# Fitting a minibinder to a Ralstonia integrase

Target, an integrase from Ralstonia (possibly a single domain): MNPMDELKKLMPAVELPQGDAVDLMQVAMLLADYDYARAMTLVAAMRSALMAGDLHSIDDIRFISVNVDGVQWKKPREVIEGVRIDRAELARWLASRDVNLPSTSPALRWVNRR

Starting binder, 71 residues: SNRERLKFLQNMFRFLAGLIIALKKMRKKKKISPKRKKTIEKMIRISEIILKEVNEELDETEEKVEEEEAQ

Predicted complex (target, then binder):
């Protein structure tokens, strides 16, 4: 089985957040209705907005390297450490963007509640 | 083009690395069921395999871009 296809089948294990502080990766997958291509686009847009100051995180932005057994990074490969975003801040940002999301997404309803 | 492929691979790397970080945090939660923990551990393993492949493709693609730009 193609590893990406197997990963896609497992993605529904990611559930809706219980509080108002949401992990960037968790919410991106939920909003994308587990379409990883759409989620990749959304994550890239959210990260760009974080760096530009258009989207605000609860936590300070930190960069870290990911450890994978047997992998030697030829060049520095840093990623943003888990970023949490307030639900209301995310709702504000989504309203200001033309983001291609499924209109029936439970996560979109969750973001826009109240 | 090699430039377009490079941008795609960089985005894929960032996505997978971010996913691994998020999954490792979910794995640490005290109230996680054994079944969900096992599923999350499998997702981490698969994501790391793909990330290794993406990194190899990144290294190769970066070399091609450097060669094209060093003309």
């Amino acid at each position: 089985m193609n590893p990406m296809d197997e990963l896609k089948k497992l993605m529904p294990a990611v559930e809706l957040p219980q509080g108002d502080a949401v992990d960037l990766m968790q919410v991106a997958m939920l909003l994308a209705d587990y379409d990883y291509a759409r989620a990749m686009t959304l994550v890239a847009a959210m990260r760009s907005a974080l760096m530009a100051g258009d989207l605000h995180s609860i936590d300070d932005i930190r960069f870290i390297s990911v450890n994978v057994d047997g992998v030697q990074w030829k060049k520095p490969r840093e990623v943003i450490e888990g970023v949490r975003i307030d639900r209301a801040e995310l709702a504000r940002w989504l309203a200001s963007r033309d983001v291609n999301l499924p209109s029936t997404s439970p996560a979109l309803r969750w973001v826009n509640r109240r | 083009s090699n430039r377009e492929r490079l941008k795609f691979l960089q985005n894929m790397f960032r996505f997978l690395a971010g996913l691994i970080i998020a999954l490792k945090k979910m794995r640490k939660k005290k109230k996680i069921s054994p079944k969900r923990k096992k599923t999350i551990e499998k997702m981490i393993r698969i994501s790391e395999i793909i990330l290794k492949e993406v990194n190899e493709e990144l290294d190769e693609t970066e070399e091609k871009v450097e060669e094209e730009e060093a003309q």

The binder's first helix lies against a nonpolar patch around target Met25, Met40 and Val43, and reaches strands carrying Ile64 and Val79. Its second helix meets the target's N-terminal helix and a loop bearing Trp73, Lys74, Lys75 and Arg77.

All structures here are computer models, and every effect on binding is predicted from them, not measured. Each round makes one change to the parent, the best design so far.

## The nonpolar patch and the Trp73 loop

Round 1. Binder Phe15 nestles among target Met25, Met29, Ala39, Met40 and Val43. What verdict would you give F15I?

Result: Very unfavourable; predicted binding falls sharply. The binder cannot be placed reliably, so its contacts are unknown. A shorter, branched side chain probably cannot fill the ring's space.

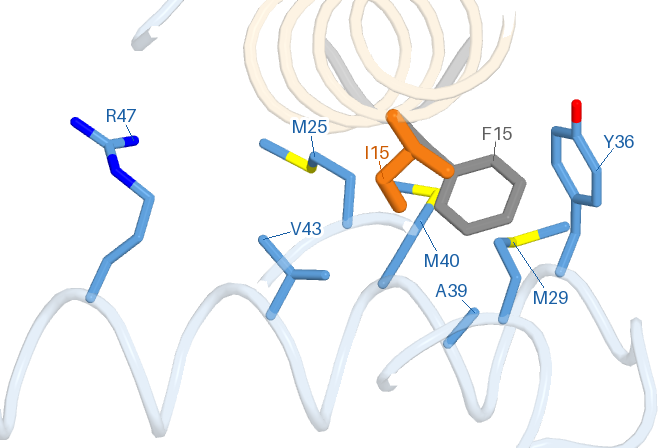
F15I amid target Met25, Met29, Met40 and Val43, with the old side chain gray, the new one orange and target residues blue. Only one of the repeated predictions is pictured each time, with dashes for its possible hydrogen bonds; the text follows the consensus of the predictions, so the two can differ.

Round 2. Binder Asn11 grazes target Met40 and Ala44. Is complex formation favoured or disfavoured by N11E?

Result: Neither; the prediction hardly moves. Glutamate only brushes Met40, probably too lightly to matter.

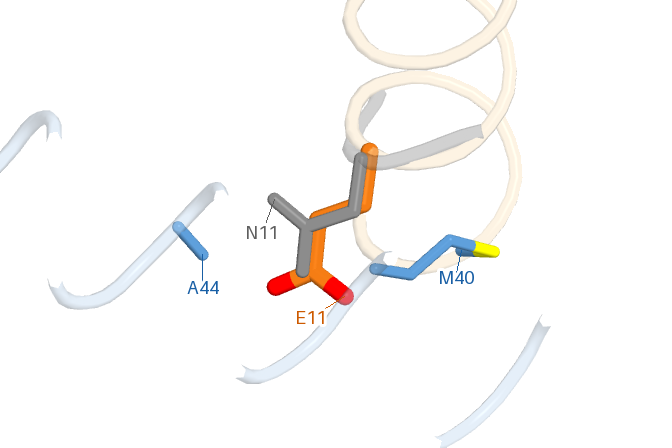
N11E beside target Met40 and Ala44.

Round 3. Binder Phe13 rests against target Trp73, Arg77 and Val79. With F13A, would the binder hold on more firmly?

Result: No, less firmly, as modelled. Alanine scarcely reaches Trp73, and binder Asn55 loses its hydrogen bond to target Arg77. The ring likely both covers this surface and steadies neighbouring contacts.

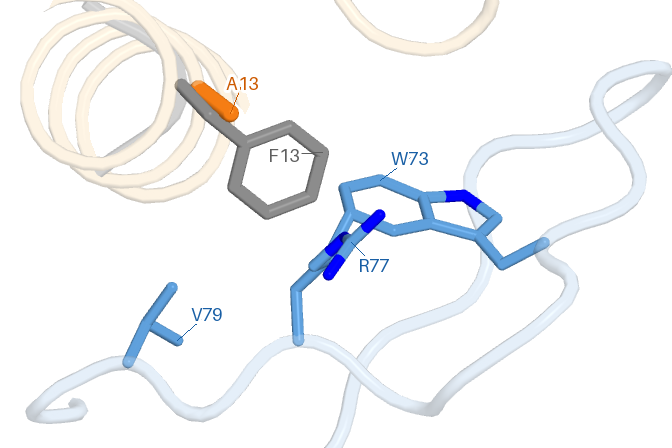
F13A beside target Trp73, Arg77 and Val79.

## The target's helices

Round 4. Binder Ile46 touches target Pro3 and Glu6. Is I46L harmful or helpful?

Result: Helpful, by prediction, and I46L is carried forward. Leucine keeps both contacts and adds target Leu7, while binder Lys29 gains a salt bridge to target Glu15. Branching farther from the backbone may let leucine fit better between the helices.

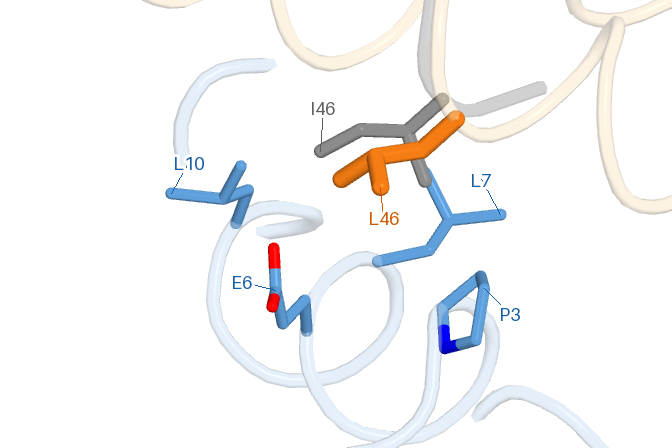
I46L beside target Pro3, Glu6, Leu7 and Leu10.

Round 5. Binder Met12 leans on target Met40. How would you rate M12E: helps, hurts or neutral?

Result: It helps predicted binding, and M12E joins the parent. Glutamate still touches Met40 and hydrogen-bonds to target Tyr36, which binder Leu16 now also meets. Its carbon stem apparently preserves packing while its tip finds a polar partner.

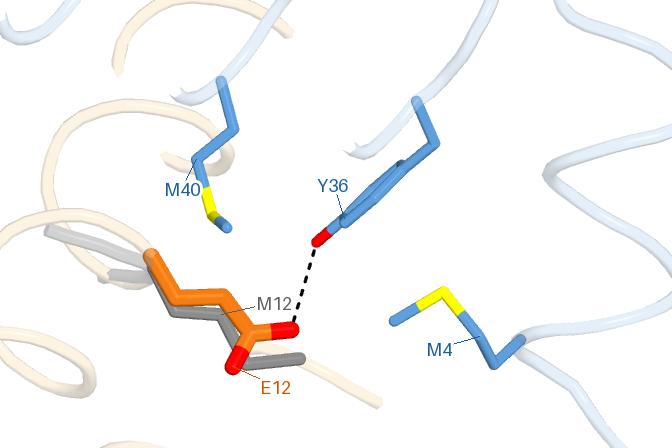
M12E beside target Met4, Tyr36 and Met40.

Round 6. Binder Met43 lies against target Leu7 and Leu10. Where does M43Q belong: stronger binder, weaker binder or no change?

Result: Weaker binder, as computed. Glutamine keeps both neighbours and hydrogen-bonds to the Leu10 backbone, but binder Lys29 loses its salt bridge. The new bond may not repay the cost of moving an amide from water to a place between leucines.

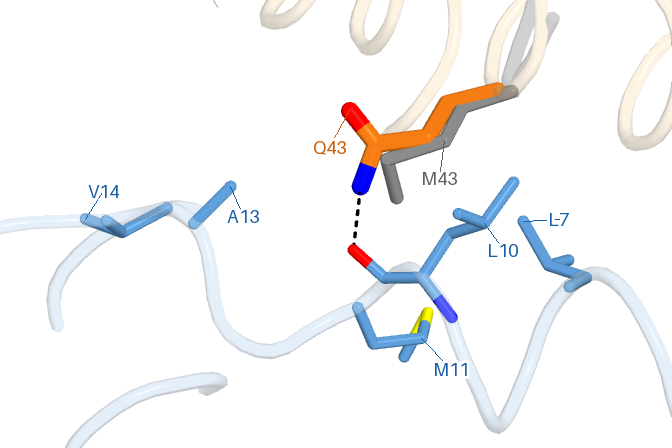
M43Q beside target Leu7, Leu10 and Met11.

## The strands, the loops and Pro3

Round 7. Binder Ala17 sits against target Val66 and Val79. What is your verdict on A17Q?

Result: Neutral; predicted binding is flat, and the parent stays. Glutamine meets the same valines, so its extra length seems to add little.

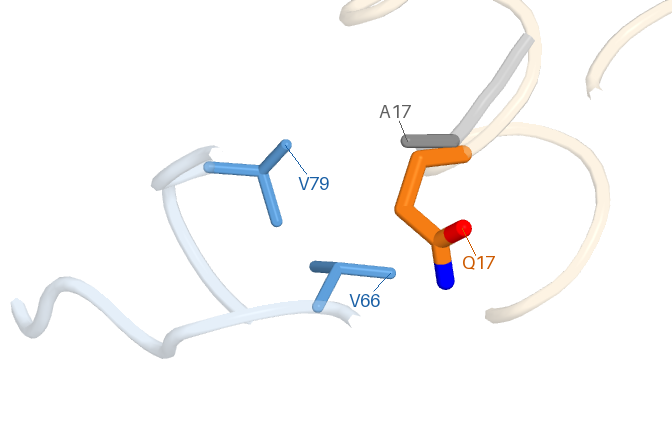
A17Q beside target Val66 and Val79.

Round 8. Binder Ile49 contacts target Pro3. Does I49L favour or disfavour the complex?

Result: Neither, in the model. Leucine also touches just Pro3. Unlike the same swap at position 46, this one reaches no new partner, which may explain the difference.

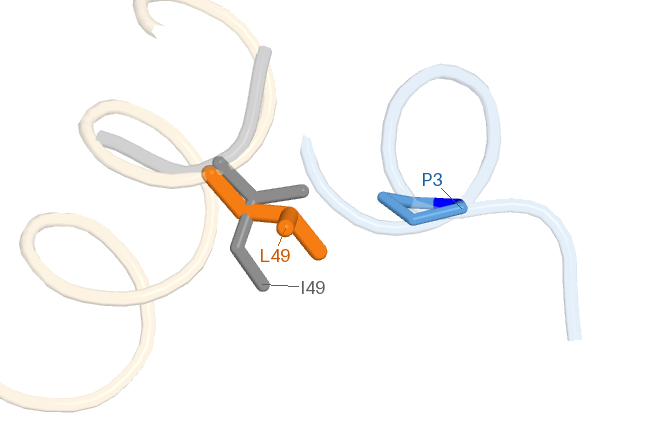
I49L beside target Pro3.

Round 9. Binder Leu51 rests on target Trp73. Would L51V give a firmer hold?

Result: No, the expected hold is about as firm as before. Valine loses Trp73 and only skims target Val68, suggesting that the original contact contributes little.

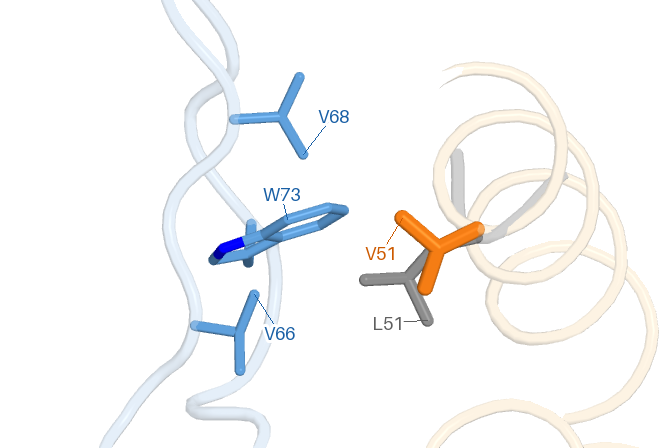
L51V beside target Val66, Val68 and Trp73.

Round 10. Binder Glu66 forms a salt bridge with target Lys75. Is E66Q harmful or helpful?

Result: Neither, the prediction suggests. Glutamine makes no lasting target contact. The bridge may be dispensable because binder Glu62 can also pair with that lysine.

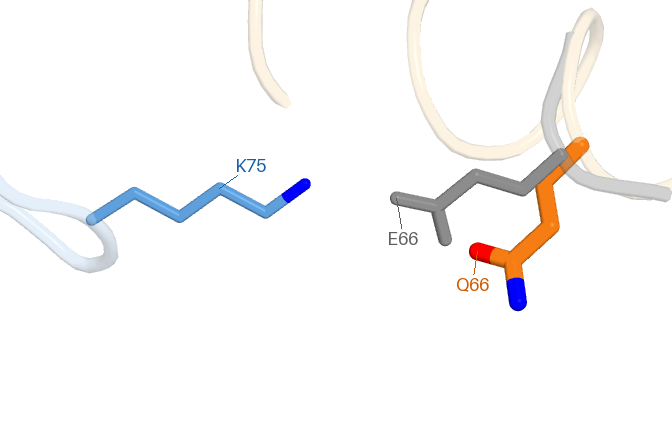
E66Q beside target Lys75.

Round 11. Return to binder Ala17, against target Val66 and Val79. Does A17Y help, hurt or make no difference?

Result: It makes little predicted difference. Tyrosine keeps both valines and adds target Ile64, but binder Ile21 loses that same partner. Gains and losses plausibly cancel.

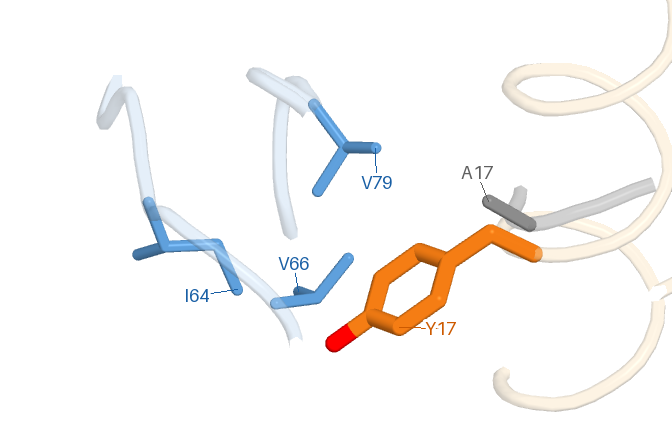
A17Y beside target Ile64, Val66 and Val79.

## Around target Met40

Round 12. In this parent, binder Phe15 touches target Met25, Met29, Tyr36, Ala39, Met40 and Val43. Which bin takes F15Y: stronger, weaker or unchanged?

Result: Weaker, by prediction. Tyrosine keeps all these neighbours except Met29. Its hydroxyl is probably too polar or too bulky for the pocket.

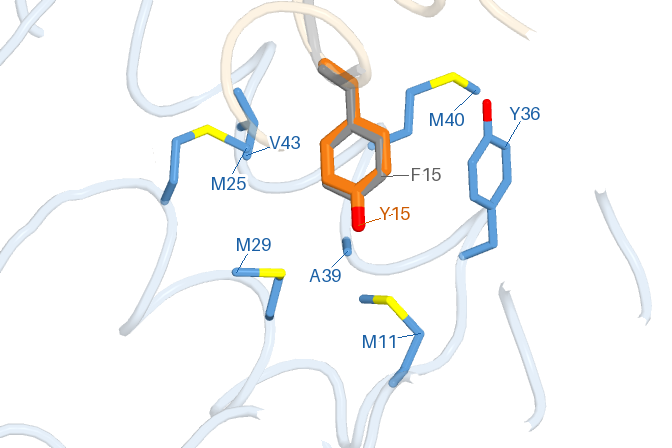
F15Y amid target Met25, Met29, Tyr36 and Met40.

Round 13. Binder Asn11 now lies against target Ala44. What verdict does N11I deserve?

Result: Favourable; predicted binding rises, and N11I is carried forward. Isoleucine contacts both Met40 and Ala44 on the target. Since glutamate made no clear difference here, the gain likely comes from covering nonpolar surface with a nonpolar side chain.

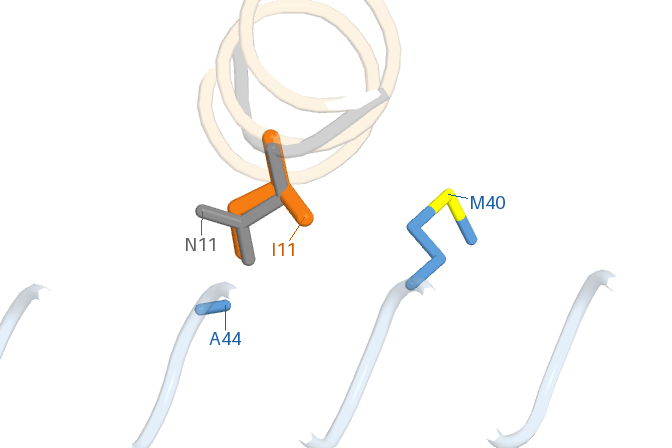
N11I beside target Met40 and Ala44.

## The pocket and its flanks

Round 14. Binder Lys42 makes a salt bridge with target Glu6 and lies along target Leu10. Is complex formation favoured or disfavoured by K42M?

Result: Strongly disfavoured, as modelled. Methionine finds no stable partner and the binder shifts, taking its Phe8 and Ile11 off target Met40. The charge pair may help fix the binder's position.

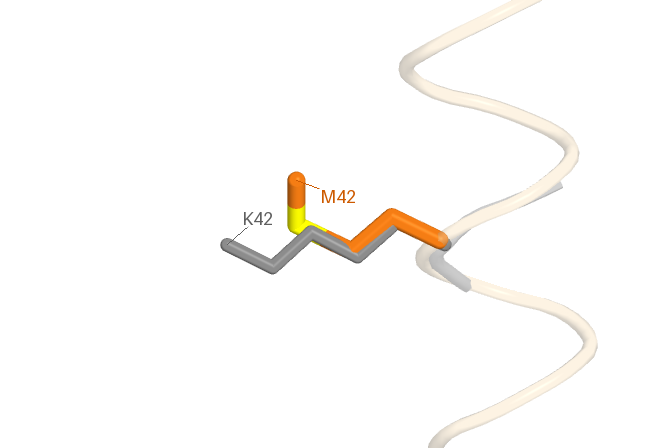
K42M, with the parent overlaid on the variant.

Round 15. Binder Ile21 touches target Ile64 and Glu81. Would the binder grip more firmly with I21D?

Result: No, its predicted grip is about the same. Aspartate only grazes these two and target Gly82. The contacts do not explain why adding negative charge near Glu81 is tolerated.

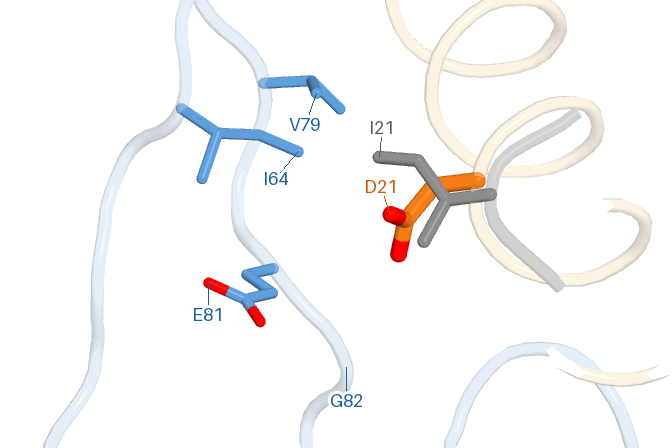
I21D beside target Ile64, Val79, Glu81 and Gly82.

Round 16. With Ile11 in the parent, binder Phe15 still occupies the pocket around target Met25, Met29 and Met40. Is F15Y harmful or helpful in this setting?

Result: Very harmful, by prediction. Tyrosine again loses Met29, and a new salt bridge from binder Lys25 to target Glu81 does not rescue it. Setbacks in two parents suggest that the hydroxyl itself fits poorly.

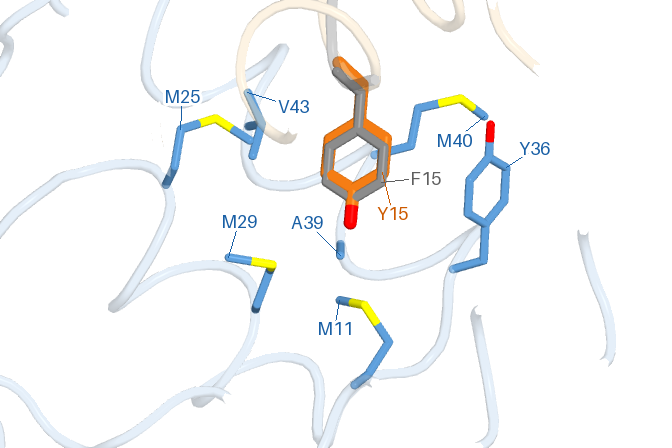
F15Y in the Ile11 parent, amid target Met25, Met29, Tyr36 and Met40.

Round 17. Take the same binder Phe15, with the same neighbours. How would you rate F15L: helps, hurts or neutral?

Result: It hurts predicted binding badly. Leucine retains target Met29, Tyr36 and Ala39 but loses Met25, Met40 and Val43. Being nonpolar seems insufficient without the ring's size and shape.

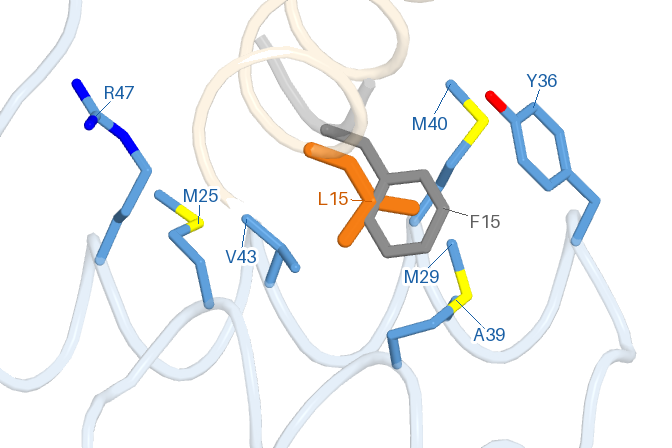
F15L amid target Met25, Met29, Tyr36 and Val43.

Round 18. Binder Lys42 still meets target Glu6 and Leu10. How would you sort K42V: stronger, weaker or unchanged?

Result: Much weaker, as computed. Valine makes no lasting target contact, and the binder again slips from its position. Both a long and a short nonpolar replacement fare badly, which points to the missing charge.

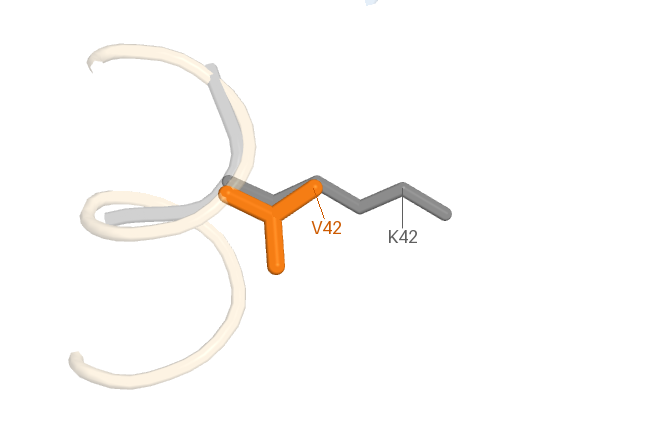
K42V, with the parent overlaid on the variant.

## The whole interface

The best design carries N11I/M12E/I46L. Its interface is modelled with confidence, and its predicted binding is far better than that of the starting binder.

Final binder: SNRERLKFLQIEFRFLAGLIIALKKMRKKKKISPKRKKTIEKMIRLSEIILKEVNEELDETEEKVEEEEAQ

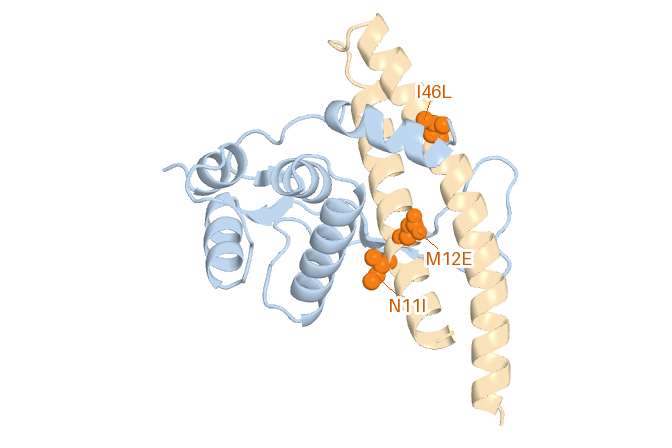
The final complex, with the target pale blue, the binder pale orange and the N11I/M12E/I46L side chains as orange spheres.

What does this target want? On the binder's first helix, the predictions favour phenylalanine at 15 in the methionine-rich pocket and a large side chain such as Phe13 against target Trp73. They also favour nonpolar Ile11 over target Met40 and Ala44, and Glu12 as a hydrogen-bond partner for target Tyr36. On the second helix, they favour positively charged Lys42 opposite target Glu6, with nonpolar Met43 and Leu46 against target Leu7.

Binder positions 17, 21, 49, 51 and 66 tolerate the changes tried, without clear gain. The predictions argue against shrinking either ring at 13 or 15, adding a hydroxyl at 15, placing an amide at 43, or trading Lys42 for a nonpolar residue.